Substitutions in a minibinder directed at a phage virion morphogenesis protein

The target is a phage virion morphogenesis protein from Oscillatoriales, possibly a single domain of it: MIKISVDGKQLKRDVGLVRSRVSNLQPPLRGFGHYLEQETANQFNTETDPQGRRWAELKPSTLQQKRAKGYPDDILTATGEMRSTVYSVATKRSLEFGIRDPKARWHQHGTSKMPQRQIIGITPKRLKYGSKLIKVWIVGRRR

The starting design is a 76-residue minibinder: ESSKSFYFSSSKKGFLIFAIIDEENVVIYFIFSSIEDFSEKQKKILEKYKKKYKVSDFSSFSSSQAQELYEALKKV

This is the structural model for those sequences.
Amino acid sequence: MIKISVDGKQLKRDVGLVRSRVSNLQPPLRGFGHYLEQETANQFNTETDPQGRRWAELKPSTLQQKRAKGYPDDILTATGEMRSTVYSVATKRSLEFGIRDPKARWHQHGTSKMPQRQIIGITPKRLKYGSKLIKVWIVGRRR
Amino acid sequence: ESSKSFYFSSSKKGFLIFAIIDEENVVIYFIFSSIEDFSEKQKKILEKYKKKYKVSDFSSFSSSQAQELYEALKKV
């Protein structure tokens, strides 16, 4: 508990300590980023969206075009490349979480030729996990 | 109307989380704010929107409601 006193200098120092811990959330946000990266890796392993639903398969016409041109139909190679570019960046008050591979946009959004395969997304469970990390950081540091 | 989706959650009495999905760039921005850092105007806005949409769990805001709250908080 922060002691309140009639000394203005002591009050300023006490408020400053509390504000410092509240204003710097980078450590728990790094943990949240790691969690999201692991959740996304699990999605690639199970071929599921953030809600756990199976990704749609390639449309038959797309598969036929690849076979006719001799291109490999290698979903594992494509997902491996995309998976390696999943990232997170934490600041004191924010977390950026995404995937840098330009192919991800086509899966995330879907096109007339490709069904949507949501890679990144928000769920109540994931938000709750992030909120818990922040709570633990603040309570453990302030009490 | 945009390629962005807004989500909002309040994990505790002290914190707010905005999550903004940018589908074009395949990235999510999580923005965390402490209510202890809010101005009195921002605190009033937060309670106004909780009452306006009759939600006890801010994660129940629709994307458009969450965007509206986010923009209102940014103004002040």

All structures and effects described here are unverified predictions from a structural model, not measurements.

Carrying V26I in round 1, the binder is predicted to interact with the target about as strongly as the starting design, which remains the parent sequence. Position 26, on the binder's third strand, keeps its backbone hydrogen bond to target I99 and its packing against I99, R105, Q108 and I120. The binder shifts and the contact with target A104 goes, so the extra carbon brings no evident gain.

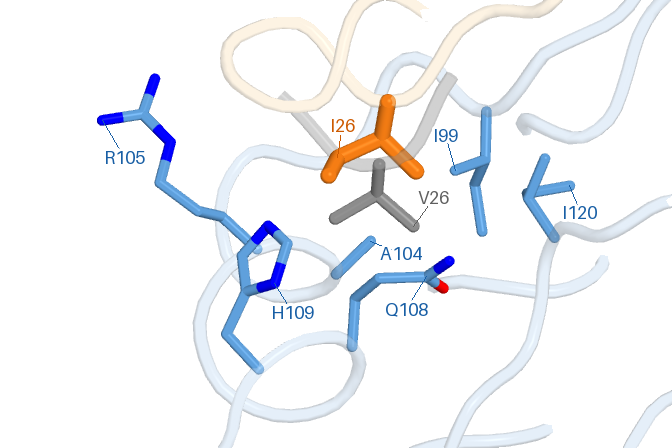
V26I near target I99, A104, R105 and Q108, with the old side chain gray, the new one orange and target residues blue. Dashes in these pictures mark polar contacts in a single prediction; the description keeps to bonds found in a majority of the models.

The V27T/I31R variant of round 2 is predicted to bind more strongly, and it becomes the parent sequence. Both positions are on the third strand. T27 retains contact with target E96 but not G98, while R31 lies against target S94, where I31 only grazed R93. Polar side chains may suit these polar neighbors, although the two effects cannot be separated. Elsewhere, binder Y7 and K13 reach target L127 and K135, respectively, and binder I17 loses target S131.

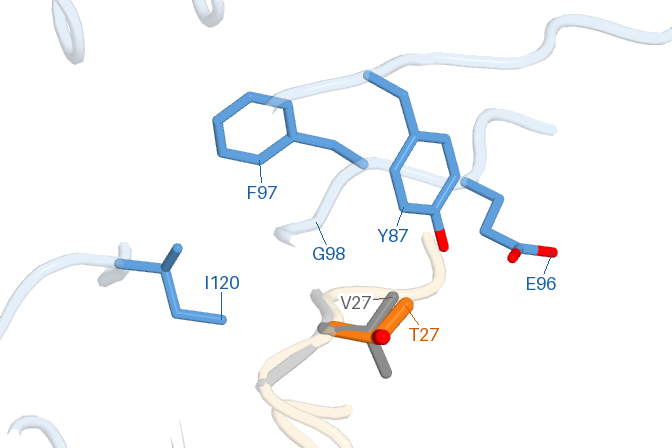
V27T with target Y87, E96, F97 and G98.

With I28M and S39L in place in round 3, the modeled binder appears to fall far short of the parent sequence, and it cannot be placed reliably on the target. Binder I28 forms a backbone hydrogen bond with target F97 and rests against I120, G121 and I122, whereas loop residue S39 has no consistent contact. Flexible, unbranched methionine may support the strand less well, but S39L could also be responsible.

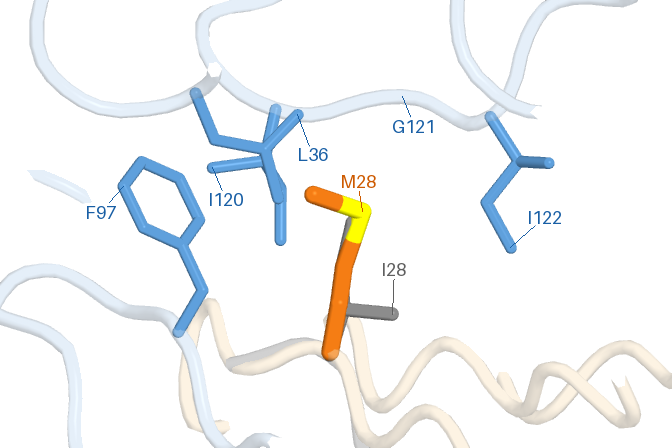
I28M with target F97, I120, G121 and I122.

Round 4 concerns I28V and F38L, with which predicted binding holds, and the parent sequence is unchanged. V28 preserves the backbone bond and lies against target F97 and I122, giving up I120 and G121. Binder loop position 38 makes no lasting contact in either form. Valine, like isoleucine, is β-branched and favors strands, which may explain why it is tolerated.

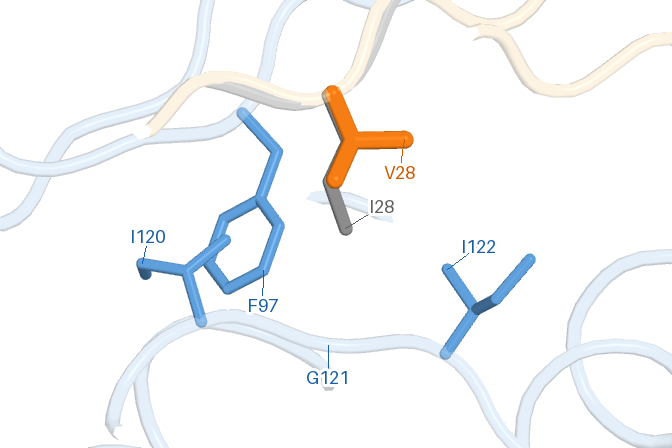
I28V with target F97, I120 and I122.

E23T and V26W are evaluated in round 5, and the computed effect on binding is strongly unfavorable, with no dependable binding arrangement. In the parent sequence, binder loop residue E23 hydrogen-bonds to target Q108 and, through a backbone interaction, to H109. Threonine may be too short to reach Q108, and tryptophan may crowd the site between target I99 and R105. Neither substitution is carried forward.

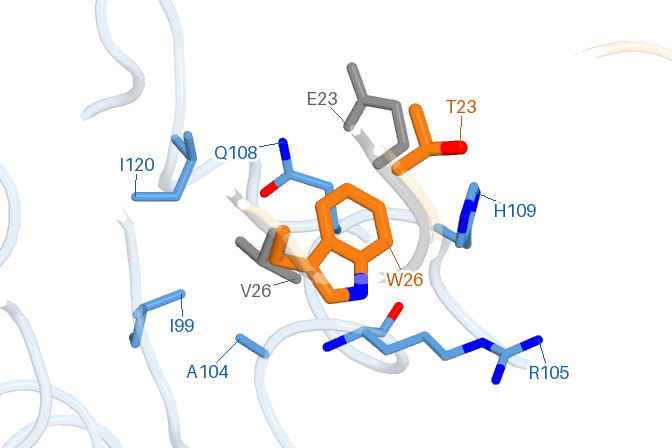
V26W and E23T with target I99, R105, Q108 and H109.

When I17W, F30M and F32L are modeled in round 6, the stability of the complex is essentially unaffected, and the parent sequence stays. On the binder's second strand, W17 spreads over target L29, F32, L127, G130 and I134 and hydrogen-bonds to S131. Binder M30 loses target L36, and binder L32 exchanges target L29 and F32 for L25, though both keep their backbone bonds. The tryptophan may be covering hydrophobic surface that the phenylalanines vacate.

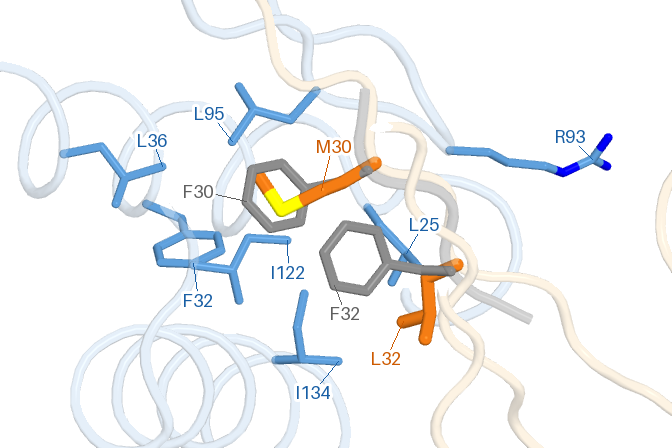
F30M and F32L with target L25, F32, L36, L95 and I134.

Carrying A19G, R31P and S34N in round 7, the binder is predicted to interact far more weakly than the parent sequence, and its position becomes uncertain. Binder A19 only brushes target I122, R31 contacts target S94, and S34 has no regular partner. Structural damage is a plausible cause: glycine could loosen the second strand, and proline could distort the third between residues 30 and 32, which bond to the target backbone.

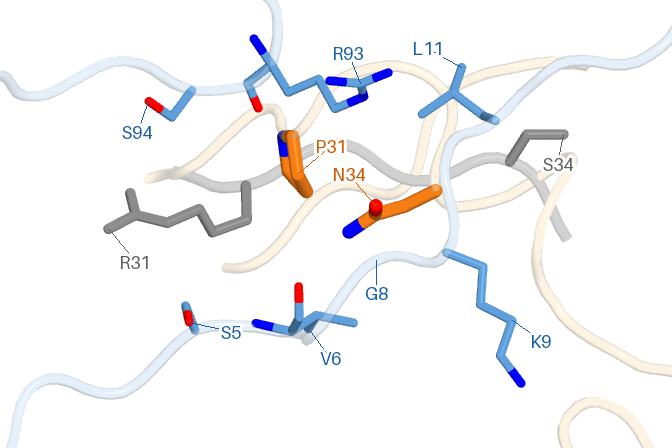
R31P and S34N, overlaid on the parent sequence's pose, with target R93 and S94.

The A19V variant of round 8 is expected to bind more strongly and replaces the parent sequence. V19 makes no persistent target contact, so direct packing does not explain the gain. Binder F30 and F32 pick up target L127 and L25, respectively, while binder Y7 and I21 lose their contacts. Valine's preference for strands may steady the binder's sheet.

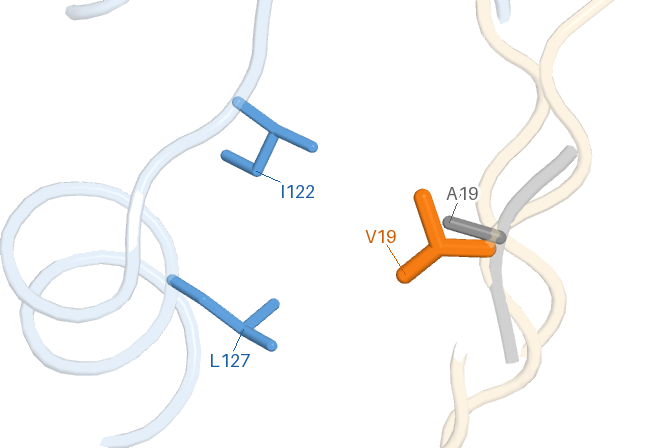
A19V with target I122 and L127.

With Y7A and V26G in place in round 9, the modeled binder appears to underperform the parent sequence by a wide margin. Position 7, on the binder's first strand, has no stable target contact before or after. G26 loses the backbone bond to target I99 and only skims the surrounding residues. Glycine's flexibility and lack of a side chain probably weaken the strand pairing, although Y7A may also disturb the fold.

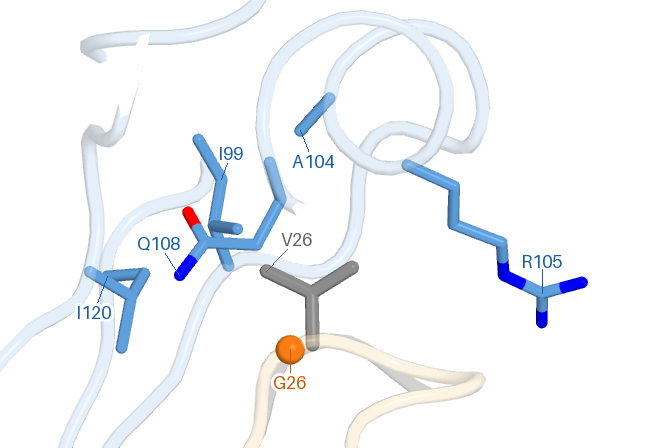
V26G with target I99, A104, R105, Q108 and I120.

Round 10 combines V26Q, T27F and Y29H, and predicted binding worsens. Q26 adds hydrogen bonds to the backbone of target I99 and D101 but gives up A104, Q108 and I120. Binder F27 still meets target E96, which H29 now hardly reaches, and binder E23 loses its bond to target H109. The new polar contacts may not repay the lost packing, and the parent sequence is retained.

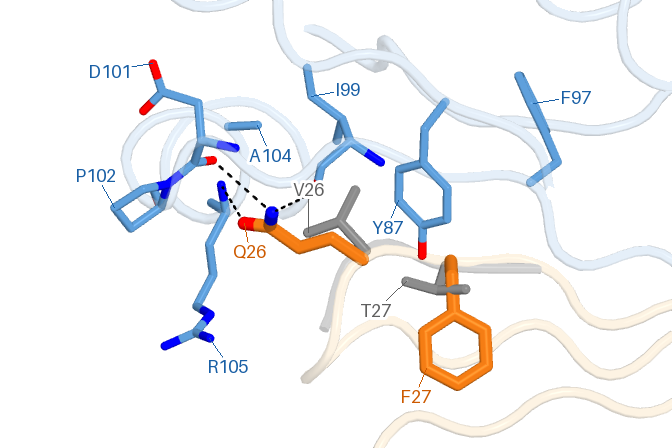
V26Q and T27F with target Y87, I99, D101 and R105.

Y7Q and V26A are assessed in round 11, and the predicted effect is neutral, leaving the parent sequence in place. Binder Q7 has no lasting target contact. The binder shifts, and A26 rests against target Q108 alone but keeps the backbone bond to I99. The contrast with round 9 suggests that an orderly backbone matters more here than extensive packing, though position 7 also differs.

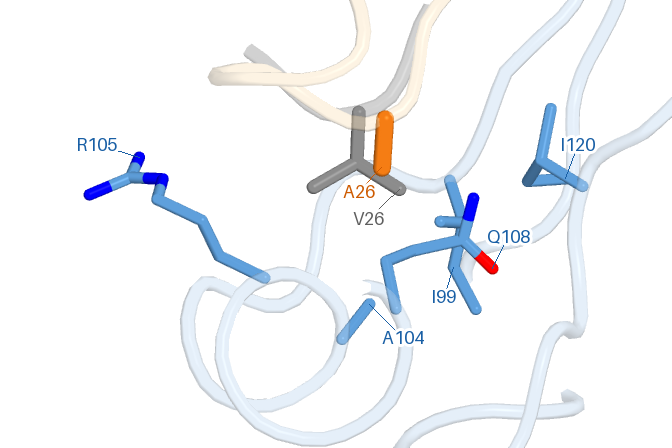
V26A with target I99, R105 and Q108.

When E24K is modeled in round 12, the complex is severely destabilized, and no convincing bound arrangement emerges. Binder loop residue E24 lies at the edge of contact with target R105. Reversing its charge plausibly turns attraction to this arginine into repulsion, which can act without close packing. The substitution is discarded.

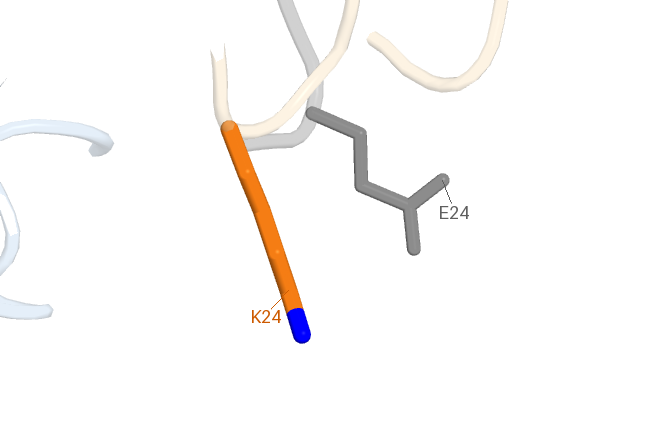
E24K overlaid on the parent sequence's pose, with no target residue close enough to be drawn.

Carrying V26M and F32Y in round 13, the binder is predicted to interact more strongly, and this variant becomes the parent sequence. M26 keeps all of valine's target partners, and its flexible chain may fit them more closely. Binder Y32 retains target L25, L29 and I134 and the backbone bond to R93, but trades packing against target F32 for R93. Binder K4 and I21 gain contacts with target H109 and I122, respectively, and binder T27 hydrogen-bonds to target Y87. Neither substitution can be credited alone.

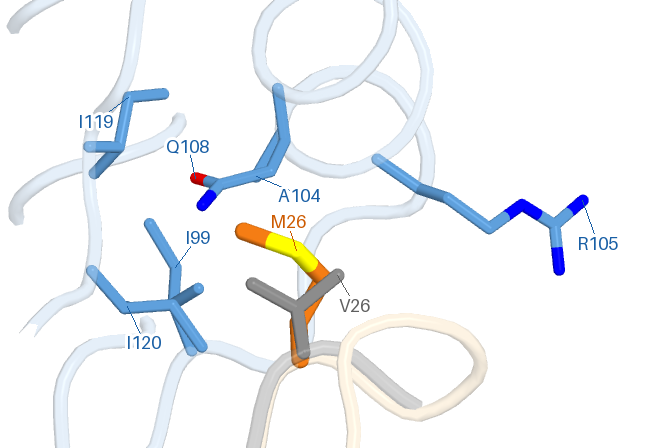
V26M with target I99, A104, R105, Q108 and I120.

The M26F/Y29L/S34L variant of round 14 is predicted to bind less strongly and is not kept. F26 preserves its backbone bond but no longer packs against target I99 or I120. Binder L29 still contacts target E96, and L34 settles against target V22. Hydrogen bonds from binder E23 to target Q108 and from binder T27 to target Y87 disappear, suggesting that a rigid ring at 26 may displace its neighbors.

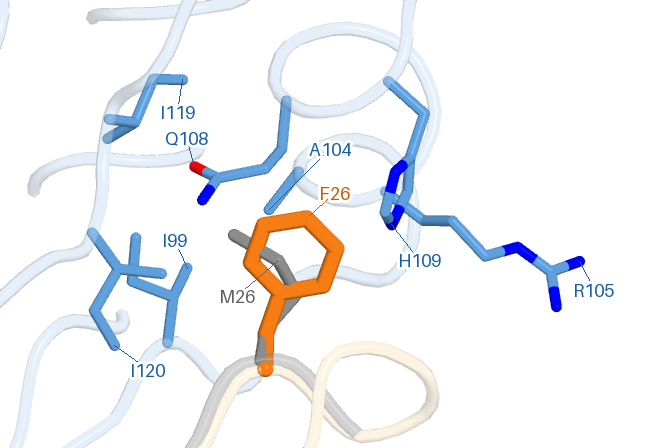
M26F with target I99, A104, R105, Q108 and I120.

With M26G and Y32F in place in round 15, the binder is expected to bind much more weakly than the parent sequence. G26 keeps the backbone bond to target I99 but none of the packing. Binder F32 retains most of tyrosine's contacts, losing the packing against target R93. Since phenylalanine served in earlier parent sequences, glycine is the likelier cause, and the backbone bond alone seems insufficient.

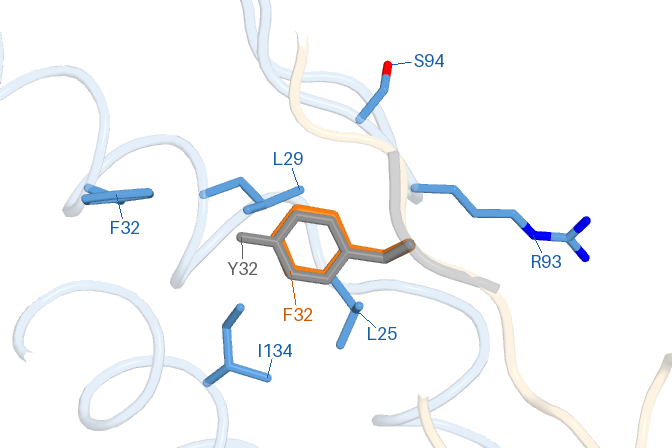
Y32F with target L25, L29, R93 and I134.

Round 16 introduces K13E, Y29V and S34N, and predicted binding improves, giving a new parent sequence. Binder loop residue 13 stays against target K135, but glutamate removes the pairing of positive charges, a plausible source of the gain. Binder V29 maintains contact with target E96, and N34 only grazes target V22. The improvement comes although binder T27 loses target Y87 and E96, and binder E36 loses a salt bridge to target R19.

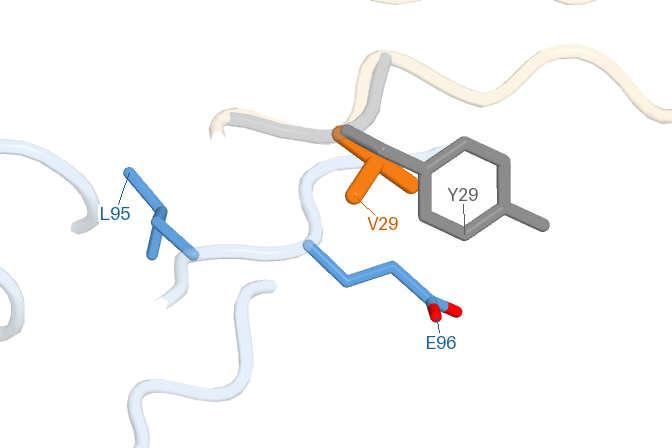
Y29V with target L95 and E96.

V29D and E36D are examined in round 17, and the computed effect is unfavorable, so both are dropped. D29 replaces nonpolar packing against target E96 with a neighboring negative charge, and aspartate is also a poor strand former. Binder loop position 36 has no consistent contact in either form, which makes V29D the more probable cause.

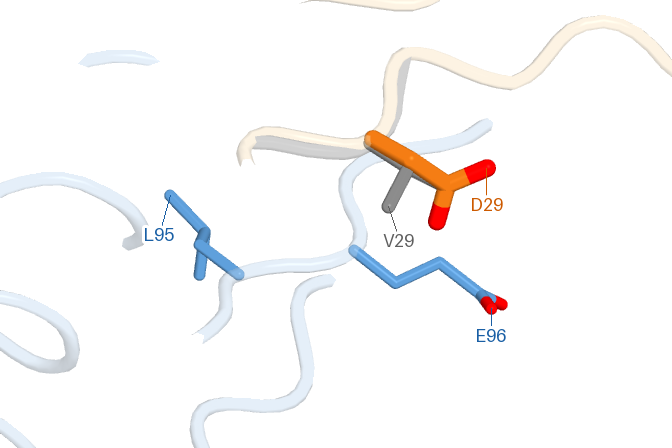
V29D with target L95 and E96.

When E13Q, E23Q and E24W are modeled in round 18, the complex is about as stable as before, and the parent sequence stands. Binder Q13 remains against target K135. Q23 keeps the hydrogen bond to target Q108 but loses H109. W24 replaces a salt bridge to target R105 with packing and a backbone hydrogen bond. Negative charge therefore seems dispensable at these loop positions when other contacts are available.

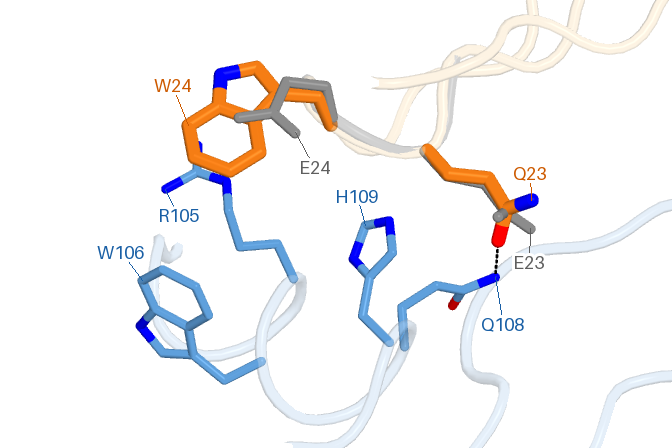
E23Q and E24W with target R105, W106, Q108 and H109.

Carrying E24A and Y32K in round 19, the binder is predicted to interact far more weakly than the parent sequence. A24 has a backbone hydrogen bond to target R105 but no salt bridge. Binder K32 keeps its backbone bond to target R93 and hydrogen-bonds to the backbone of V22, but leaves L29 and I134 as the binder shifts. Placing a charge beside this hydrophobic patch is probably costly, although E24A may contribute.

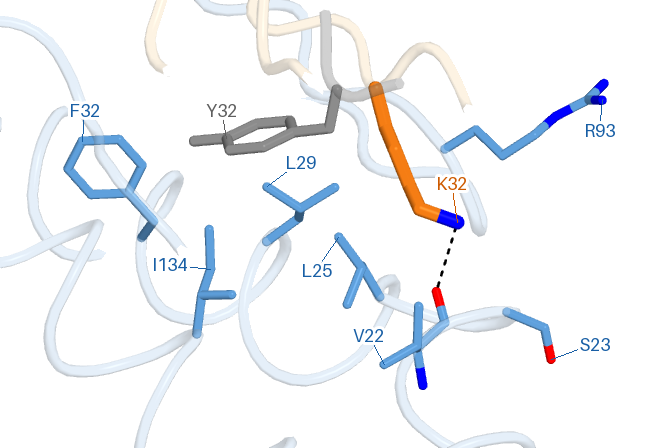
Y32K with target V22, L25, L29, R93 and I134.

The best design is that of round 16, which carries K13E, A19V, V26M, V27T, Y29V, I31R, F32Y and S34N and is predicted to bind far better than the starting design: ESSKSFYFSSSKEGFLIFVIIDEENMTIVFRYSNIEDFSEKQKKILEKYKKKYKVSDFSSFSSSQAQELYEALKKV

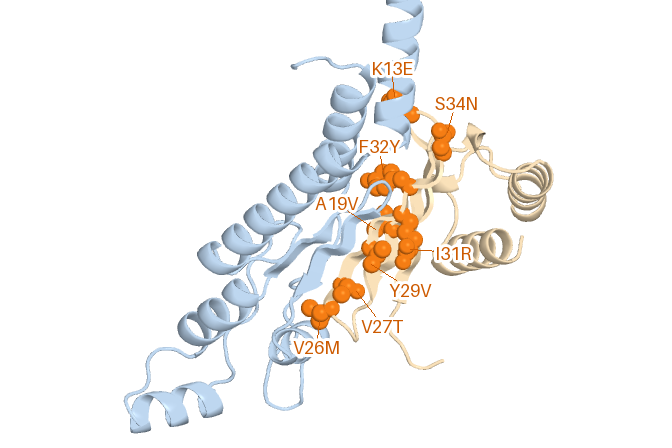
The whole final complex, with the target pale blue, the binder pale orange and side chains that differ from the start as orange spheres.

The predictions favor a binder strand whose residues 26, 28, 30 and 32 pair through the backbone with target I99, F97, L95 and R93, respectively. Binder position 26 suits a nonpolar, nonaromatic side chain such as methionine or valine, and 28 suits β-branched isoleucine or valine. Phenylalanine at 30 covers target F32, L36 and L95, and an aromatic ring at 32 covers target L25, L29 and I134. Smaller hydrophobic residues at 30 and 32 are tolerated alongside tryptophan at 17. Around this core, the model favors valine at binder position 19, an uncharged residue at 29, a hydrogen-bonding side chain at 23 for target Q108, and glutamate or a suitable neutral residue at 13 and 24.

The predictions disfavor like charges opposite target R105, E96 and possibly K135. They also argue against glycine or proline in the binder's strands, aromatic rings or glutamine at 26, methionine at 28 and lysine at 32, although these are seen only in combination with other substitutions.